# Nanobody design against a cubilin CUB domain

A tyrosine flanked by two phenylalanines on a strand is the most distinctive residue of this site on the target, a CUB domain of human cubilin.

Target sequence: CGGTLYGDRGSFTSPGYPGTYPNNTYCEWVLVAPAGRLVTINFYFISIDDPGDCVQNYLTLYDGPNASSPSSGPYCGGDTSIAPFVASSNQVFIKFHADYARRPSAFRLTWDS

Starting nanobody: QWQLVESGGGLVQAGGSLRLSCTASGFTFSDSNLGWYRQTAGNEREWVAFIDDEGNALYADSVKGRFTISRDNAKNTVYLQMNSLKPEDTAVYYCAAKDGYSGRTSWGQGTPVTVSS

Computed backbone of the complex, before any changes:
Amino acid sequence: CGGTLYGDRGSFTSPGYPGTYPNNTYCEWVLVAPAGRLVTINFYFISIDDPGDCVQNYLTLYDGPNASSPSSGPYCGGDTSIAPFVASSNQVFIKFHADYARRPSAFRLTWDS
Amino acid sequence: QWQLVESGGGLVQAGGSLRLSCTASGFTFSDSNLGWYRQTAGNEREWVAFIDDEGNALYADSVKGRFTISRDNAKNTVYLQMNSLKPEDTAVYYCAAKDGYSGRTSWGQGTPVTVSS
């Protein structure tokens, strides 16, 4: 899972989508839109089972190419009211951290510029 | 403007069935994901079922095996077949649609479902 995704739009999913992601799943994506574009990420679907405040299983979005960039999140649960994430540049870094999966859980994010 | 109109709600005895429908207009239905949500008084809206533009369906644990989501792109309609209903399924049911690329999300007005014991 993970990798660098190029283009003016796209989508990516949790491993095994639409099935539940495996235990100990750690994925990182870098989205690279054409220079001069701003990336918008939409939470097409998100259901990440977590018993706490998004401590063990979560997504984090970063406004830039790496984890040193300003962050938004963590995101977990089944909340579909999450507003789109609008980056300040053409690159977004995404981290998915999941220690375990106890019930059907998956996500799909889409992005546009 | 995107419009979503739910129908099919009502009063039903425990163990019974209902089929909810949600008809959409004013947008490209085939490119959108579709979901059903429910809300009881004083609580946050809870996800129930989801179907993507490729027909992949997912369900909350509380309804898996009892509810079935489906879509008919020719009729711009998403359905929720609810079987083996329980009193805890009592809620206002909402449909929602989200365009996967624009991020535009639309909600219906809700259709009440009451399951009596």

All structures and binding outcomes here are computed predictions, and none comes from an assay. Numbering is sequential along each chain and follows no antibody scheme.

1. F50Y+K98N edits the binder's CDR2 and CDR3. The starting design has no reliable pose, so neither old residue has assignable contacts. The pair leaves predicted affinity as poor as before. The variant also lacks a dependable pose, and the start remains the running best.

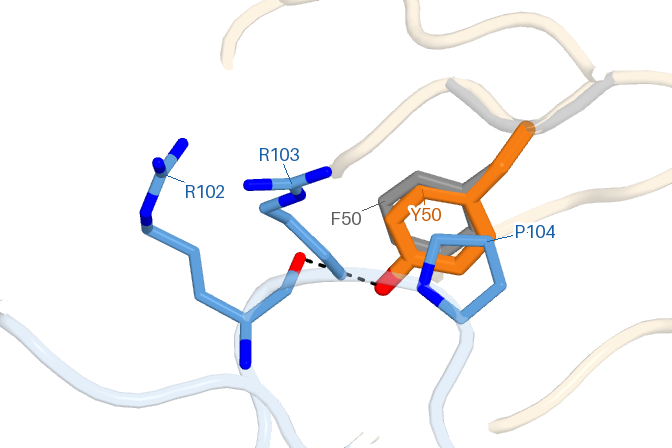
F50Y, with the old binder overlaid on the new pose, shows the old side chain in gray, the new in orange, and target Arg102, Arg103 and Pro104 in blue. Dashes in these pictures mark polar contacts in a single prediction; the text goes by what most predictions agree on, which may be fewer bonds.

2. D53L+L58M replaces two CDR2 residues with no established partners. It leaves predicted binding equally poor and is dropped. Removing a charge and adding a flexible hydrophobic side chain does not settle the binder's position.

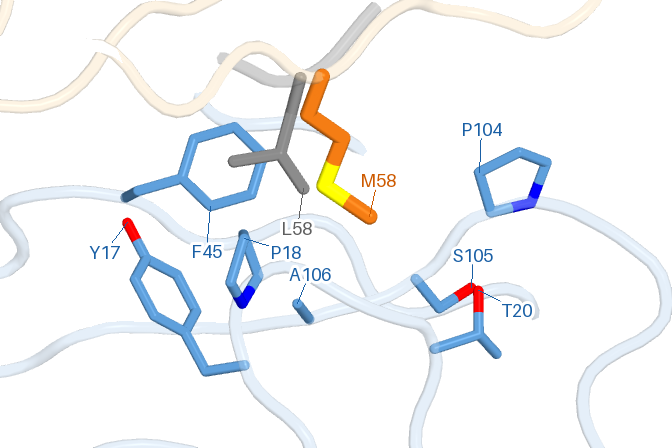
L58M is shown with target Tyr17, Pro18, Phe45 and Pro104.

3. K98V shortens and neutralizes a CDR3 lysine whose contacts are likewise undefined. Carrying it, the binder is predicted to bind as poorly as the running best. Its placement remains uncertain, and Lys98 stays.

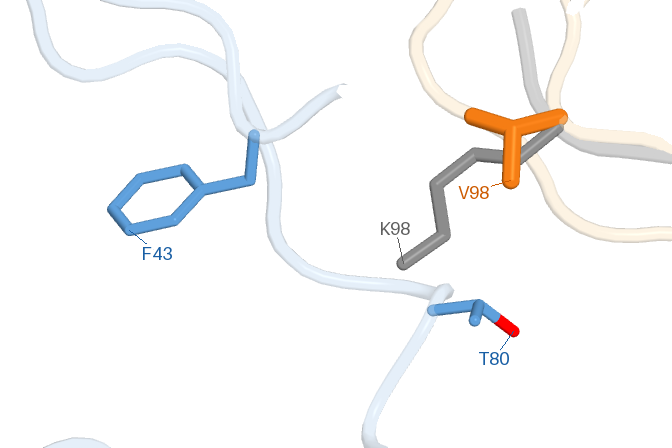
K98V is shown with target Phe43 and Thr80, the old binder overlaid on the new pose.

4. T105R puts a long, positive side chain in place of a CDR3 threonine with no assignable partner. With this edit, binding would probably be improved, and the variant becomes the running best. Arg105 forms a salt bridge with target Asp79. That charge pairing plausibly helps establish a pose in this background.

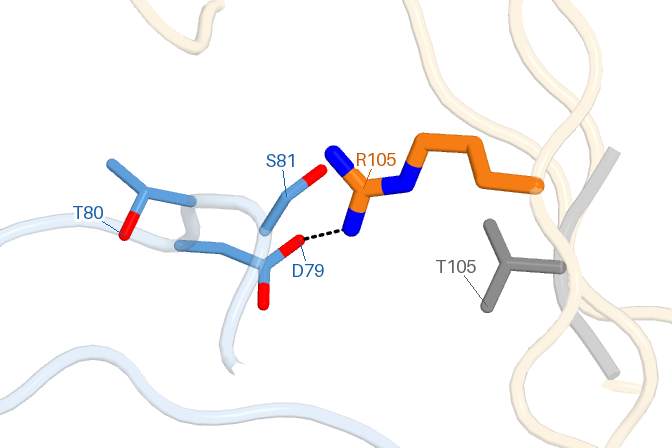
T105R is shown with target Asp79, Thr80 and Ser81.

5. N56W+G103S enlarges CDR2 Asn56, which rests against target Pro18, and CDR3 Gly103, which grazes target Asn42. Against the running best, the variant is predicted to bind more weakly and is dropped. It no longer docks reliably. Either larger side chain could crowd the interface, but their effects cannot be separated.

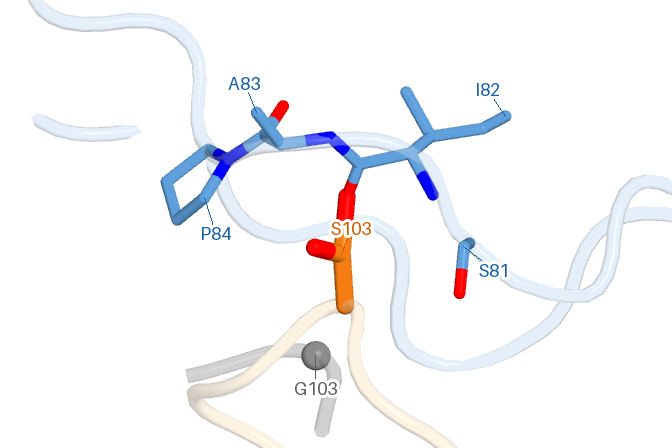
G103S is shown with target Ser81 through Pro84, the old binder overlaid on the new pose.

6. S32H+R105T replaces CDR1 Ser32, which has no stable contact, and removes the arginine paired with target Asp79. The pair leaves predicted affinity about as it is and is not kept. His32 brushes target Tyr44, while Thr105 has no lasting partner. Binder Asn33 and Lys98 gain hydrogen bonds to target Tyr44 as binder Asp52 and Asp53 lose contacts with it. This rearrangement may offset the missing salt bridge.

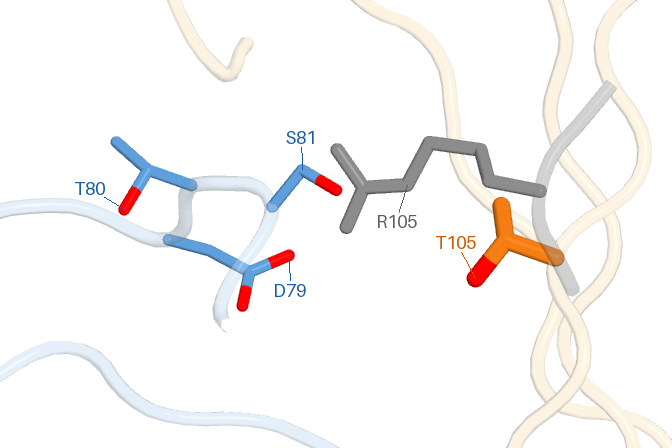
R105T is shown with target Asp79, Thr80 and Ser81.

7. K98R replaces the CDR3 lysine that now hydrogen-bonds to the backbone of target Phe43. It leaves modelled binding essentially unchanged, so lysine stays. Arginine keeps that bond and adds packing against target Phe43 and Tyr44. Binder Lys64 also comes near target Arg103, and repulsion between them may cancel any gain.

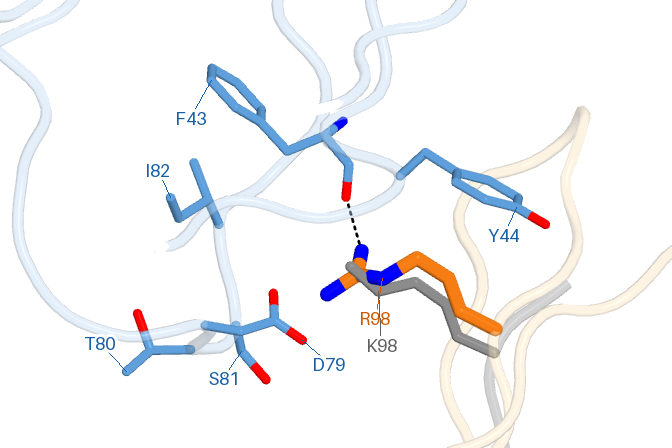
K98R is shown with target Phe43, Tyr44 and Asp79.

8. D99G+G100L edits adjacent CDR3 residues. Asp99 has no persistent contact, while the Gly100 backbone hydrogen-bonds to target Thr110. Carrying both edits, the binder is predicted to bind better and becomes the running best. Gly99 skims target Tyr44, and Leu100 packs against that ring while keeping the backbone bond. Added packing, loop flexibility or removal of an unpaired charge could each contribute, and this variant does not distinguish them.

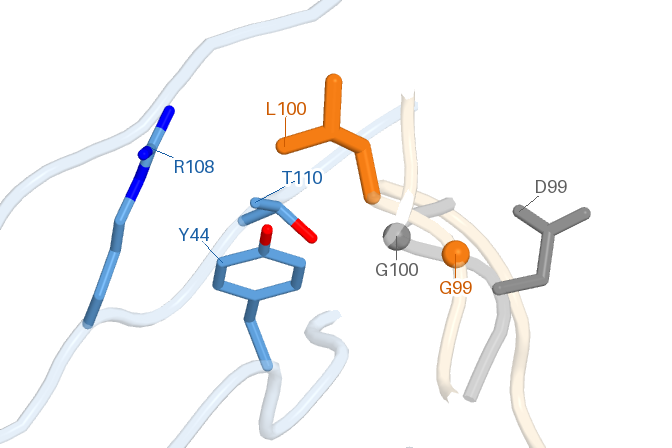
D99G+G100L is shown with target Tyr44, Arg108 and Thr110.

9. Y101F removes the hydroxyl from a CDR3 ring lying against target Arg9, Thr110, Trp111 and Asp112. Binding would probably be little affected, and the edit is not kept. Phenylalanine retains the first three contacts, and its backbone hydrogen-bonds to target Asn42. The hydroxyl appears dispensable.

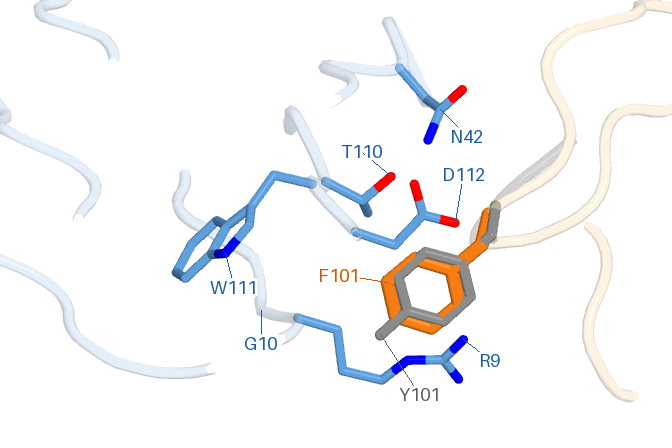
Y101F is shown with target Arg9, Asn42, Thr110, Trp111 and Asp112.

10. D52L replaces a CDR2 aspartate that hydrogen-bonds to target Tyr17 and packs against target Tyr44. Compared with the running best, the variant is predicted to bind far more weakly and is dropped. No dependable pose remains. Leucine is similarly branched but its side chain cannot accept a hydrogen bond, suggesting that this spot needs aspartate's polarity or charge.

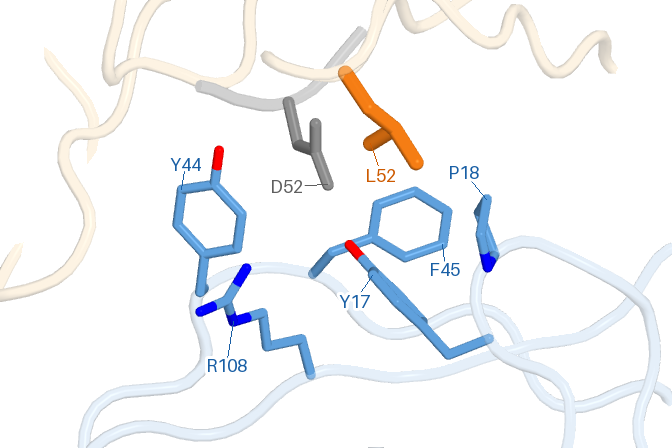
D52L is shown with target Tyr17, Tyr44 and Arg108.

11. N33G removes a CDR1 side chain that packs against target Tyr44 and hydrogen-bonds to its backbone. The edit greatly improves predicted affinity and joins the running best. Gly33 retains the bond from its own backbone to Tyr44. Binder Phe50 now packs against that tyrosine, while framework Tyr37 and Trp47 engage target Asp79. Losing the side chain probably lets the surrounding binder surface seat better, outweighing the contacts given up.

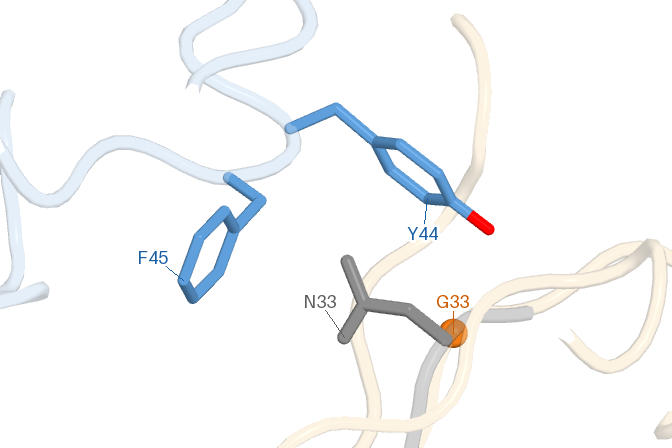
N33G is shown with target Tyr44 and Phe45.

12. L100G removes the CDR3 leucine that packs against target Tyr44 and Thr110. It leaves computed binding about unchanged, and Leu100 stays. Glycine loses the packing but keeps the backbone bond to Thr110. Leucine thus seems unnecessary in this background, which hints that D99G contributes to the gain in variant 8.

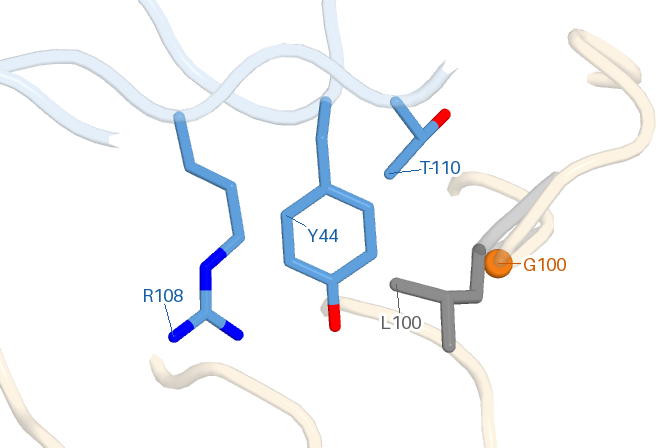
L100G is shown with target Tyr44, Arg108 and Thr110.

13. G103H adds a ring where the CDR3 backbone hydrogen-bonds to target Asn42. Carrying it, the binder is expected to bind worse than the running best, so glycine stays. His103 touches target Thr40 and Pro84 and hydrogen-bonds to target Asp112, but the Asn42 bond disappears. Binder Asp52 and Glu54 also lose their salt bridges to target Arg108. The added bulk may shift the binder, gaining local contacts at the expense of more useful ones.

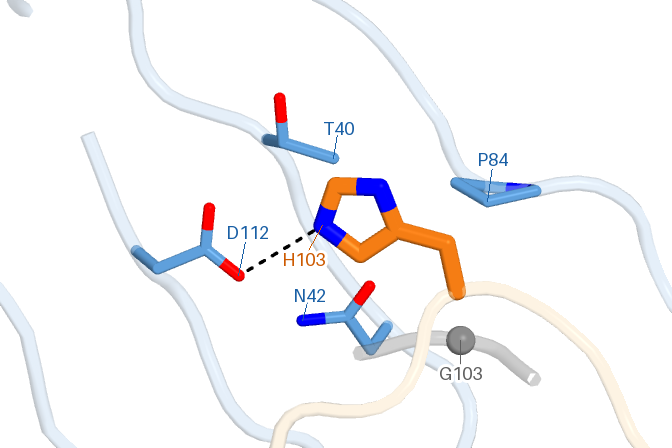
G103H is shown with target Thr40, Asn42, Pro84 and Asp112.

14. L100M substitutes a more flexible side chain for the leucine lying against target Tyr44 and Thr110. Binding would probably be much the same, and the edit is not kept. Methionine preserves leucine's contacts and adds a backbone bond to target Asn42. Glycine, leucine and methionine all fare alike, so the backbone likely matters more here than the side chain.

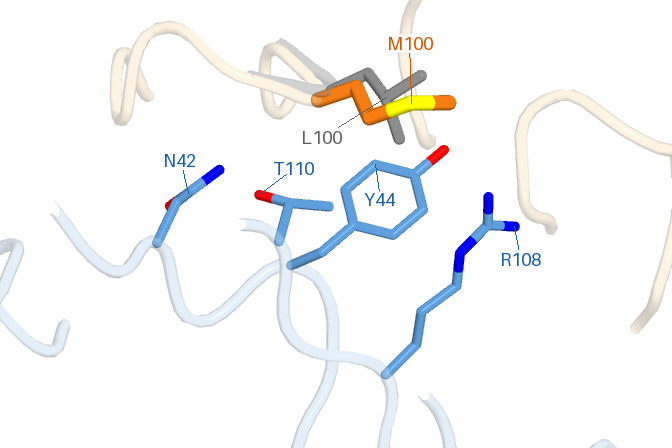
L100M is shown with target Asn42, Tyr44 and Thr110.

15. N56I+R105N replaces binder Asn56, resting against target Pro18, and binder Arg105, which now hydrogen-bonds to target Ser81. The variant and the running best are predicted to bind about equally, so neither edit is kept. Ile56 still meets Pro18, and Asn105 packs against Ser81. New contacts between binder Trp107 and Ser81 may offset CDR2's lost hydrogen bond to target Tyr17 and the lost bridge from binder Glu54 to target Arg108.

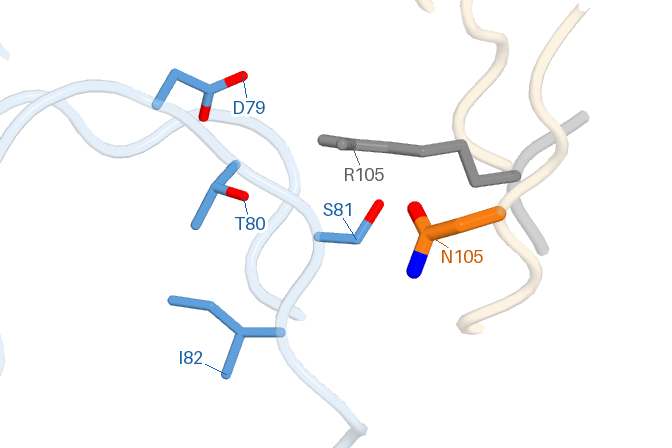
R105N is shown with target Asp79, Thr80, Ser81 and Ile82.

The best design overall is variant 11, carrying N33G+D99G+G100L+T105R. It has a confidently modelled interface and is predicted to bind far better than the start.

Final sequence: QWQLVESGGGLVQAGGSLRLSCTASGFTFSDSGLGWYRQTAGNEREWVAFIDDEGNALYADSVKGRFTISRDNAKNTVYLQMNSLKPEDTAVYYCAAKGLYSGRRSWGQGTPVTVSS

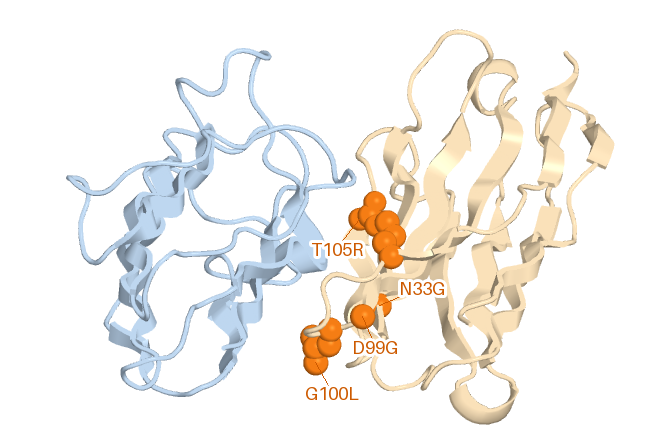
The final complex shows the target in pale blue and the binder in pale orange, with side chains changed by N33G+D99G+G100L+T105R as orange spheres.

The predictions favor a binder that fits closely around target Tyr44, with glycine at binder position 33 and Phe50, Asp52, Asp53 and Lys98 gathered about the tyrosine. Binder Trp47, Phe50 and Leu58 supply hydrophobic cover for target Phe45. Complementary charges complete the interface: acidic binder residues 52 to 54 meet target Arg108, and binder Lys98 pairs with target Asp79, which also hydrogen-bonds to binder Tyr37.

In CDR3, the favored arrangement has backbone bonds to target Asn42 and Thr110, glycine at 103 and, less certainly, glycine at 99. Position 100 is tolerant, and 101 accepts tyrosine or phenylalanine. Arginine at 105 helps the starting design but is replaceable alongside other edits. The predictions argue against making binder Asp52 hydrophobic, restoring asparagine at 33, or adding bulk at 103, even when that bulk brings contacts of its own.